# Mutating a minibinder against [ribosomal protein bS18]-alanine N-acetyltransferase

The target is [ribosomal protein bS18]-alanine N-acetyltransferase from Burkholderiales: MNARLRPHDSSGAIAPAGQSAHALRPMTPADLDAVAQIENTVYDFPWSRGNFADSLTAQYHAQVLTDETDTVRGYFVAMPGVEEMHLLNISVDPAVQGQGLSLLMLDAVVLLSRADGAYLLWLEVRPSNTHAVRIYERYGFYPIARRRDYYPSVDTQGRASREDALVMSAKVDDLLQRRGLRPA

The starting minibinder is: MSRSVSEAIRALARYFRENPDDPDDPEVPREFDEIMNFYRRHPEELSDEDREELREIVRQYPPRRR

In silico complex, binder last:
Amino acid sequence: MNARLRPHDSSGAIAPAGQSAHALRPMTPADLDAVAQIENTVYDFPWSRGNFADSLTAQYHAQVLTDETDTVRGYFVAMPGVEEMHLLNISVDPAVQGQGLSLLMLDAVVLLSRADGAYLLWLEVRPSNTHAVRIYERYGFYPIARRRDYYPSVDTQGRASREDALVMSAKVDDLLQRRGLRPA
Amino acid sequence: MSRSVSEAIRALARYFRENPDDPDDPEVPREFDEIMNFYRRHPEELSDEDREELREIVRQYPPRRR
């Protein structure tokens, strides 16, 4: 999806100045420094630049969300499986959070999943990331499993620890209907 | 890949059962990618059994975590 996106507008109004249209485009090696910088800002246990590079080499679905100056403000990486799609990473620059941009990117992942013939979209999330869990639940994901000690963590005394992953999934067709999305 | 795709899938499934979190073996990511590239190009050449096995491998494949 290479079209510019507007935050929300059923009336045809144009977004105010400073909330310019965002667009999704394929991630390229030239984006990796910007992506890694956001990743390091947002997460206690970030992916490395190499992890993003490997995703490009493996031909995963990796896209960046850019503003009108082509500055990277978000990104996702989704791995196609056997008639399933695994959302591996989805992130928004804190400077532009609160504008529904993660939902726009989730919509893109869903459309991409349908185009690839996936019927199921799934992800892992830390149960402690209650904000993300709430977003996914409202979007239409539901928990299906837990993976014990999946994530690195630290305890309250700064010692190495682990945290379970909550595995959440949804049928692609259910998400399309819930979001009012029309595949191309 | 000099062996059949079916043999490669079974070998990789066995590897993940025996070594579920061994990301340091550089051959595993390469072999996984080769199998997935083959599947992407020739999905009809996998039996239902091979497809199901590969699906489970993908579900178990260590993602880039955060």

All structures and effects described here come from computer prediction, and none has been measured.

1. Arg59→Ala, in helix 3 of the starting binder, is predicted to destabilize the complex severely. Arg59 forms a salt bridge with the target's Glu84 and a backbone hydrogen bond to its Arg147. Alanine cannot supply the charge, which may be why the variant has no reliable placement on the target. The starting design remains the template, the best design so far and the basis of the next trial.

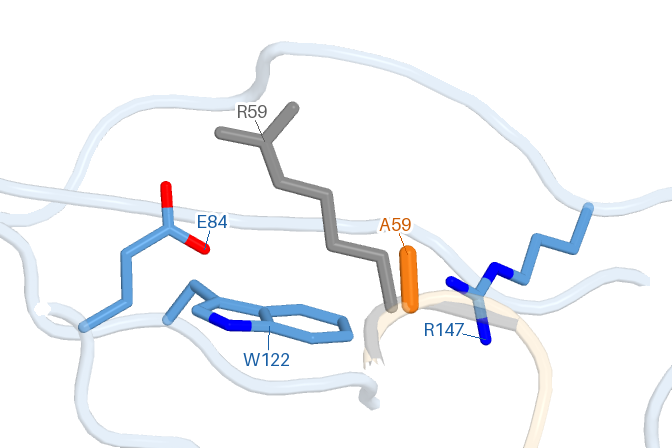
Arg59→Ala laid onto the template's pose, with the old side chain gray, the new one orange, and target residues Glu84, Trp122 and Arg147 blue. Throughout, dashed lines are the polar contacts of just the one model drawn; the discussion ignores those that don't recur across predictions.

2. Arg51→Met, also in helix 3, brings a large predicted loss. Arg51 rests against the target's Val82, yet methionine, well suited to such nonpolar contact, leaves the binding mode uncertain. The positive charge may be what matters, since the target's acidic Glu83 is nearby. Arg51 stays.

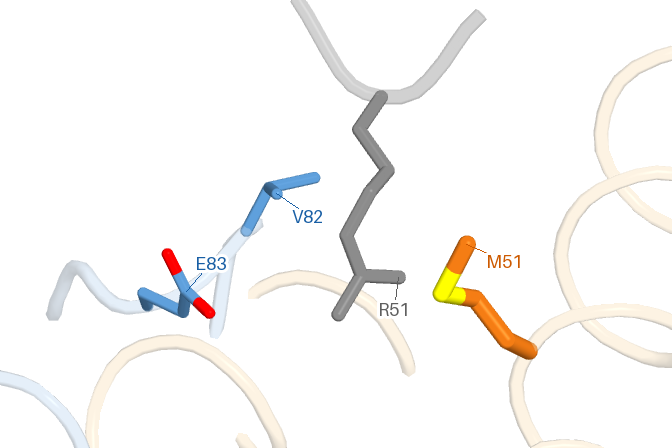
Arg51→Met laid onto the template's pose, beside target Val82 and Glu83.

3. With Pro29→Arg in helix 2, the design is expected to be a stronger binder. Pro29 has no consistent target contact, and arginine only grazes the target's Tyr60. However, the binder's Asp33 now lies against Tyr60 and hydrogen-bonds to it, while its Arg40 meets the target's Pro80. Removing proline, a poor helix former, may help the whole helix settle. This variant becomes the template.

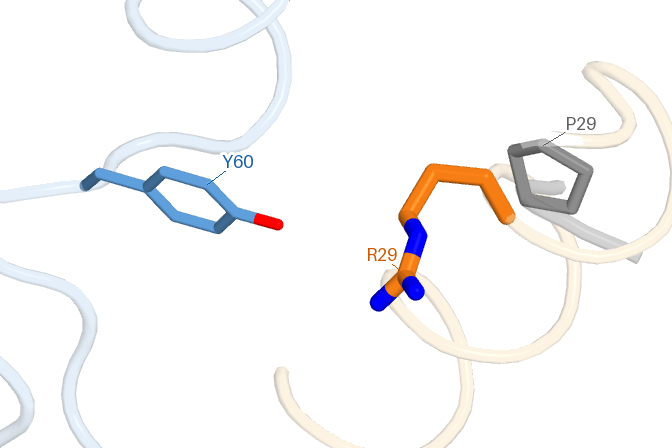
Pro29→Arg near target Tyr60.

4. Arg66→Gly, at the end of the binder's tail, makes the modelled interaction much weaker. Arg66 only brushes the target's Pro46 and Pro152, yet with glycine no dependable pose emerges. Such light contacts do not explain so large an effect. The mutation is dropped.

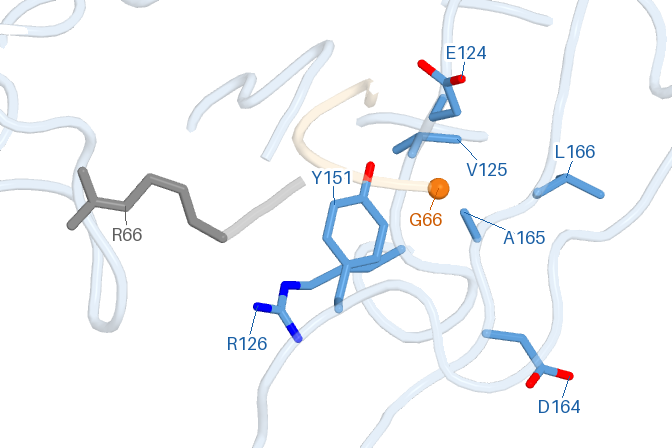
Arg66→Gly laid onto the template's pose, with target residues including Glu124, Arg126, Tyr151 and Asp164.

5. Asn37→Leu in helix 2 and Gln60→Glu in helix 3 together give a predicted gain. Asn37 skims the target's Ala58 and Gln59, whereas leucine sits firmly against Gln59. Glu60, like the glutamine before it, only just reaches the target's Arg147, though their charges are complementary. In the binder's tail, Arg65 gains a backbone hydrogen bond to target Trp47 and Arg66 settles on target Pro152, while binder Leu54 loosens from target Val82. Either mutation could be responsible, and both enter the template.

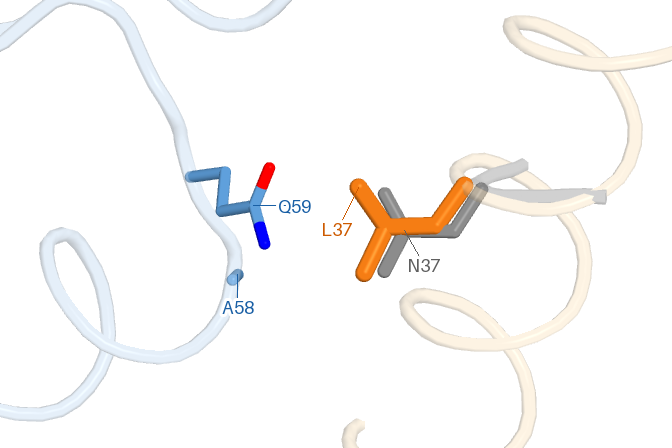
Asn37→Leu beside target Ala58 and Gln59.

6. Pro62→Gly and Arg64→His, both in the tail, are predicted to destabilize the complex greatly. Pro62 lies against the target's His86 and Arg147, and glycine holds neither. Arg64 leans on the target's Tyr150, while histidine merely grazes its Leu88. The binder shifts, and its Asp33, Val58 and Pro63 lose their packing. A more flexible tail with less contact surface is a plausible cause. The template is unchanged.

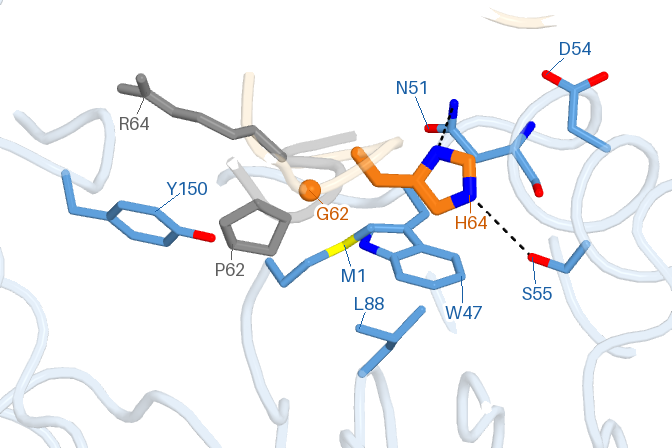
Arg64→His and Pro62→Gly, with target residues including Trp47, Asn51, Leu88 and Tyr150.

7. Arg40→His in helix 2, Leu54→Ala and Val58→Gly in helix 3, and Arg64→Ser in the tail yield a design expected to be a far weaker binder. In the template, Arg40 pairs with the target's Asp116, hydrogen-bonds to its Gln59 backbone and covers its Pro80. Leu54, Val58 and Arg64 touch target Val82 (lightly), Gly81 and Tyr150, respectively. Every replacement is smaller, and the variant cannot be placed with confidence. No one mutation can be blamed, and none is kept.

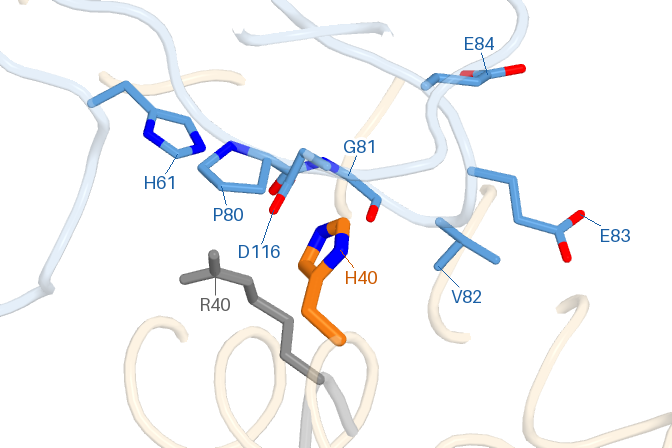
Arg40→His laid onto the template's pose, with target residues including His61, Pro80 and Asp116.

8. Met36→Thr and Tyr39→Val in helix 2, Arg55→Val in helix 3 and Pro63→Tyr in the tail produce a steep predicted loss. Met36, Tyr39 and Arg55 surround the target's Gly81–Val82 loop, with Arg55 also forming a salt bridge to its Glu83. Pro63 fits against target Met79 and Leu88. The variant has no trustworthy pose, perhaps because short, β-branched residues reach less far and suit helices poorly. The set is discarded.

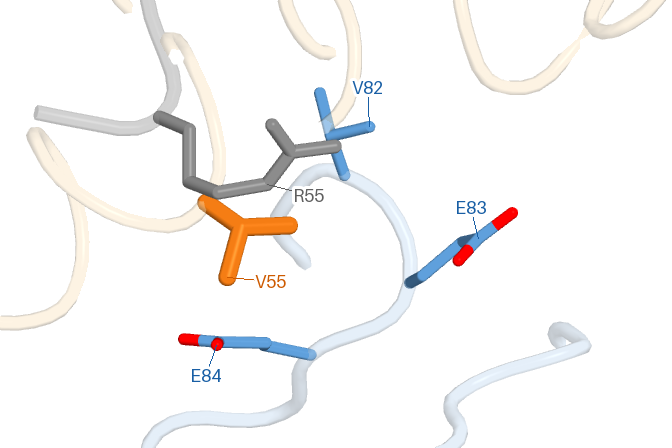
Arg55→Val beside target Val82, Glu83 and Glu84.

9. When Leu54→Pro in helix 3 is combined with Arg66→Lys in the tail, the modelled interaction gets far weaker. Leu54 has only marginal contact with the target's Val82, and Arg66 rests on its Pro152. No clear binding mode survives. Lysine preserves the charge, so a helix disrupted by proline is the natural suspect, although trial 4 shows that position 66 is sensitive too. Neither mutation is retained.

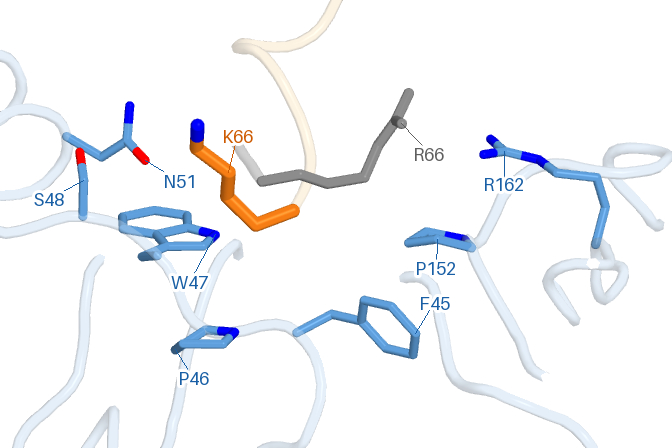
Arg66→Lys, with target residues including Pro46, Trp47, Pro152 and Arg162.

10. Asp33→Asn in helix 2, Arg51→Lys and Glu53→Ile in helix 3, and Arg65→Tyr in the tail are predicted to stabilize the complex. Asn33 preserves the contacts with target Ala58 and Tyr60, including the hydrogen bond to Tyr60. Lys51 remains positive and close to target Val82, and position 53 stays out of the interface. Tyr65 gives up arginine's hydrogen bonds to target Trp47, Asn51 and Ser55 but lays its ring against Trp47 and Asn51.

Elsewhere, the binder's Phe32 and Val58 reach target Met79, and Val58 gains a backbone hydrogen bond to target His86. Binder Arg40 loses its hydrogen bond to target Gln59, and binder Pro62 leaves target Arg147. Better nonpolar packing may outweigh these losses, but the credit cannot be divided. All four mutations are carried forward.

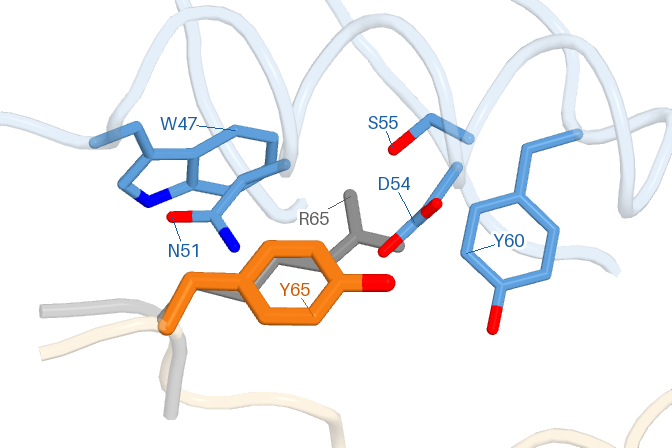
Arg65→Tyr among target Trp47, Asn51, Asp54, Ser55 and Tyr60.

11. Asp22→Leu in a loop, with Phe32→Met, Met36→Leu and Tyr39→Phe in helix 2, gives a predicted loss. Position 22 is away from the target, and Leu36 and Phe39 still meet target Gly81 and Val82. Met32, however, lacks phenylalanine's contact with target Met79, and the binder's Val58 loses Met79, Gly81 and His86. Binder Lys51 gains a salt bridge to target Glu83, and both it and Leu54 close in on Val82, apparently without compensating. The template stands.

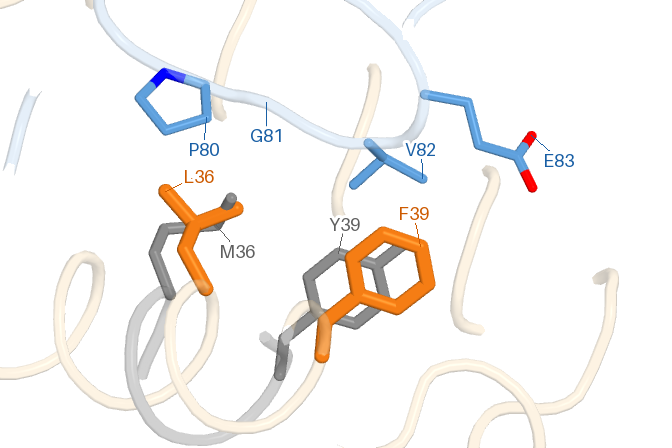
Met36→Leu and Tyr39→Phe beside target Pro80, Gly81, Val82 and Glu83.

12. Arg59→Ala, now made in the current template, is expected to give a weaker binder. Alanine keeps the backbone hydrogen bond to target Arg147 but forfeits the Glu84 salt bridge and the contact with Trp122. The binder's Arg55 also loses its pairing with target Glu83, and its Phe32 and Val58 leave Met79. The penalty is milder than in trial 1, possibly because the rest of the interface now offers more support. Arg59 is retained.

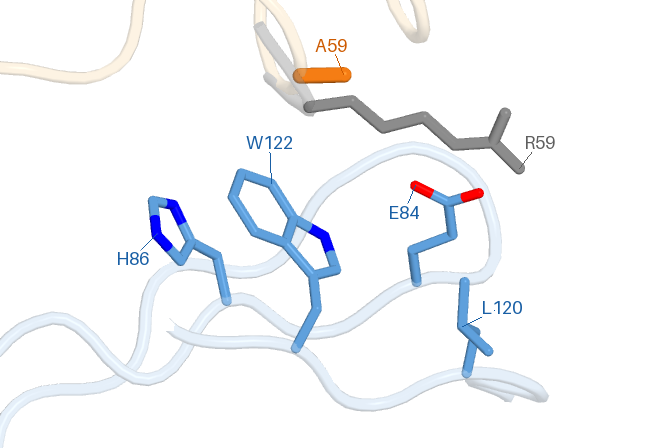
Arg59→Ala, with target Glu84, His86, Leu120 and Trp122.

13. With Leu54→Tyr in helix 3 and Arg64→Ala in the tail, the predicted loss is large. Tyrosine makes fuller contact than leucine, covering target Gly81 and Val82. Alanine, though, gives up Arg64's packing on target Tyr150 and its hydrogen bond to that residue's backbone. Binder Phe32 and Pro63 also part from target Met79 and Tyr60, respectively. The tail may have lost an anchor, or the tyrosine may displace its neighbours. Both mutations are set aside.

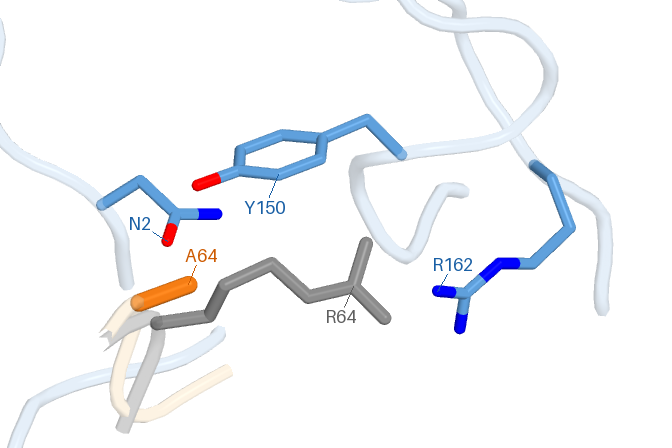
Arg64→Ala, with target Asn2, Tyr150 and Arg162.

14. Arg59→Glu and Glu60→Gly, adjacent in helix 3, weaken the modelled interaction. Glu59 keeps the backbone hydrogen bond to target Arg147 but puts a negative charge beside Glu84, where there was a salt bridge. Gly60 loses the salt bridge and backbone hydrogen bond that Glu60 makes with Arg147 in this template. Binder Phe32 and Val58 again leave target Met79. Undoing complementary charges probably explains the result, and the template is unchanged.

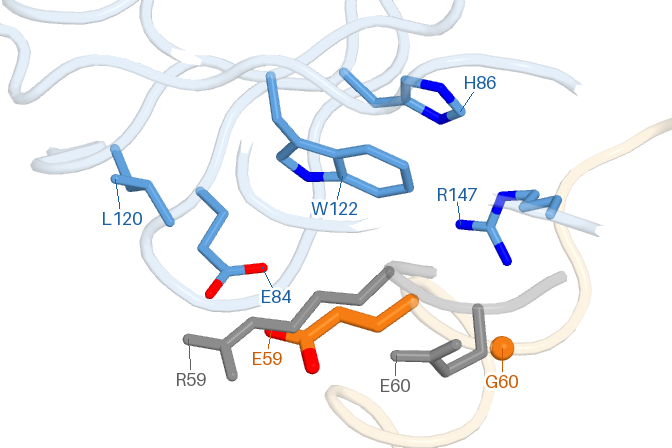
Arg59→Glu and Glu60→Gly, with target residues including Glu84, Trp122 and Arg147.

15. Glu7→Arg and Phe16→Leu in helix 1, Met36→Leu in helix 2 and Tyr65→Lys in the tail are predicted to destabilize the complex. The helix 1 positions make no lasting target contact. Leu36 moves from target Gly81 to Met79, and Lys65 only skims target Phe45, Trp47 and Pro152, without tyrosine's close fit. Binder Val58 loses the same partners as in trial 11, which hints that the shared Leu36 disturbs this patch. None is adopted.

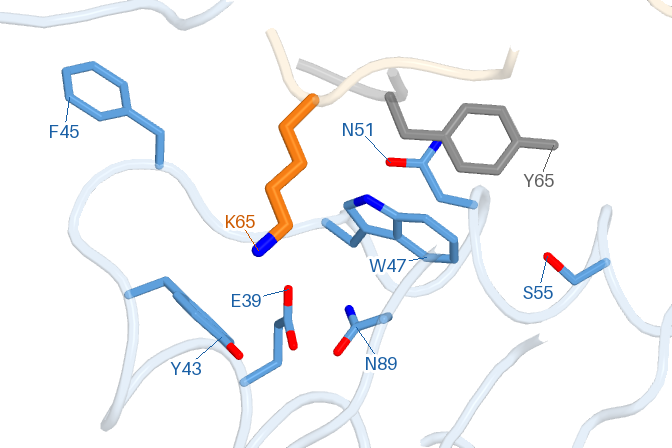
Tyr65→Lys, with target residues including Phe45, Trp47, Asn51 and Ser55.

16. Phe32→Leu and Leu37→Lys in helix 2, Arg55→Phe in helix 3 and Arg64→Asp in the tail lead to a design expected to be a much weaker binder. Phe32, Leu37 and Arg64 contact target Met79, Gln59 and Tyr150, respectively. Arg55 hydrogen-bonds to the target's Val82 backbone and pairs with its Glu83, and phenylalanine's side chain can do neither. Aspartate at 64 might have suited the target's nearby Arg162, but the pose is too uncertain to tell. The template stays.

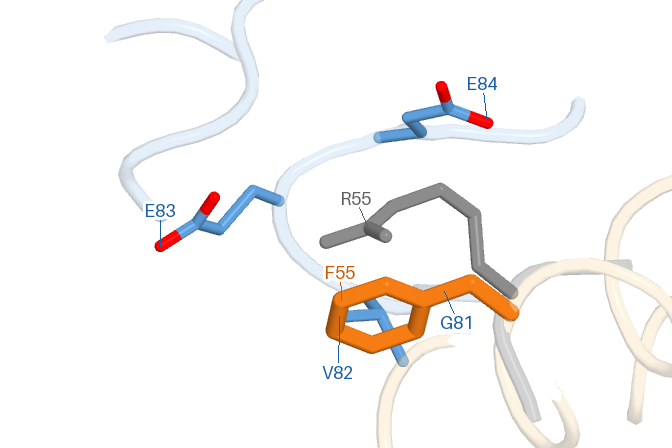
Arg55→Phe laid onto the template's pose, beside target Gly81, Val82, Glu83 and Glu84.

17. Met36→Tyr in helix 2 causes a large predicted loss. Methionine simply rests on the target's Gly81, while tyrosine contacts both Pro80 and Gly81 and hydrogen-bonds to their backbone. However, binder Asn33 loses target Tyr60, and binder Pro63 loses target Leu88. The bulky ring seems to gain local contacts at the expense of the wider fit. Met36 is kept.

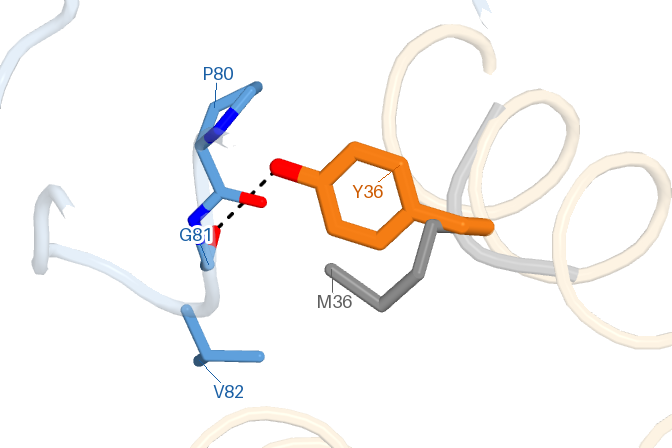
Met36→Tyr beside target Pro80, Gly81 and Val82.

The best design overall comes from trial 10 and carries Pro29→Arg, Asp33→Asn, Asn37→Leu, Arg51→Lys, Glu53→Ile, Gln60→Glu and Arg65→Tyr. It has a confidently modelled interface and is expected to be a far stronger binder than the starting design.

Its sequence is: MSRSVSEAIRALARYFRENPDDPDDPEVRREFNEIMLFYRRHPEELSDEDKEILREIVREYPPRYR

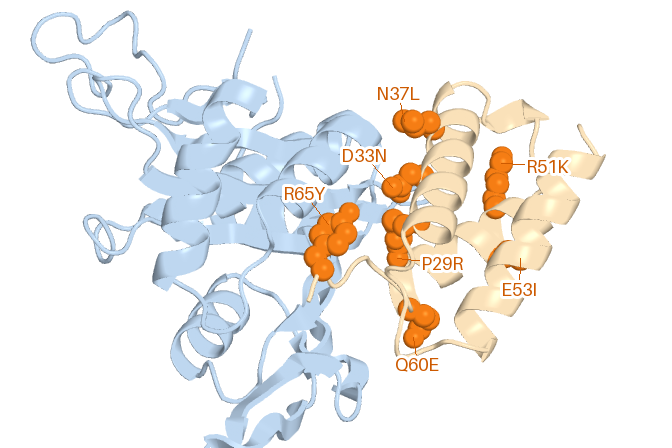
The final complex, with the target pale blue, the binder pale orange, and side chains that differ from the start as orange spheres.

The predictions favor a binder that surrounds the target's Met79–Val82 stretch with nonpolar surface from Phe32, Met36, Tyr39 and Val58, with slender, flexible methionine preferred at 36. Along helix 2, they favor Asn33 as a hydrogen-bond partner for target Tyr60 and Leu37 against target Gln59. They also favor matched charges: binder Arg40 with target Asp116, Arg55 with Glu83, Arg59 with Glu84, Glu60 with Arg147, and a positive residue at 51. In the tail, they favor rigid Pro62 and Pro63 against target His86 and Leu88, long Arg64 and Arg66 along target Tyr150–Pro152, and aromatic Tyr65 against target Trp47.

The clearest things to avoid, each tested alone, are proline at binder position 29, tyrosine at 36, methionine at 51, alanine at 59 and glycine at 66. Replacing Leu54, Arg55 or Arg64 also looks unfavorable, although those positions were only changed alongside others.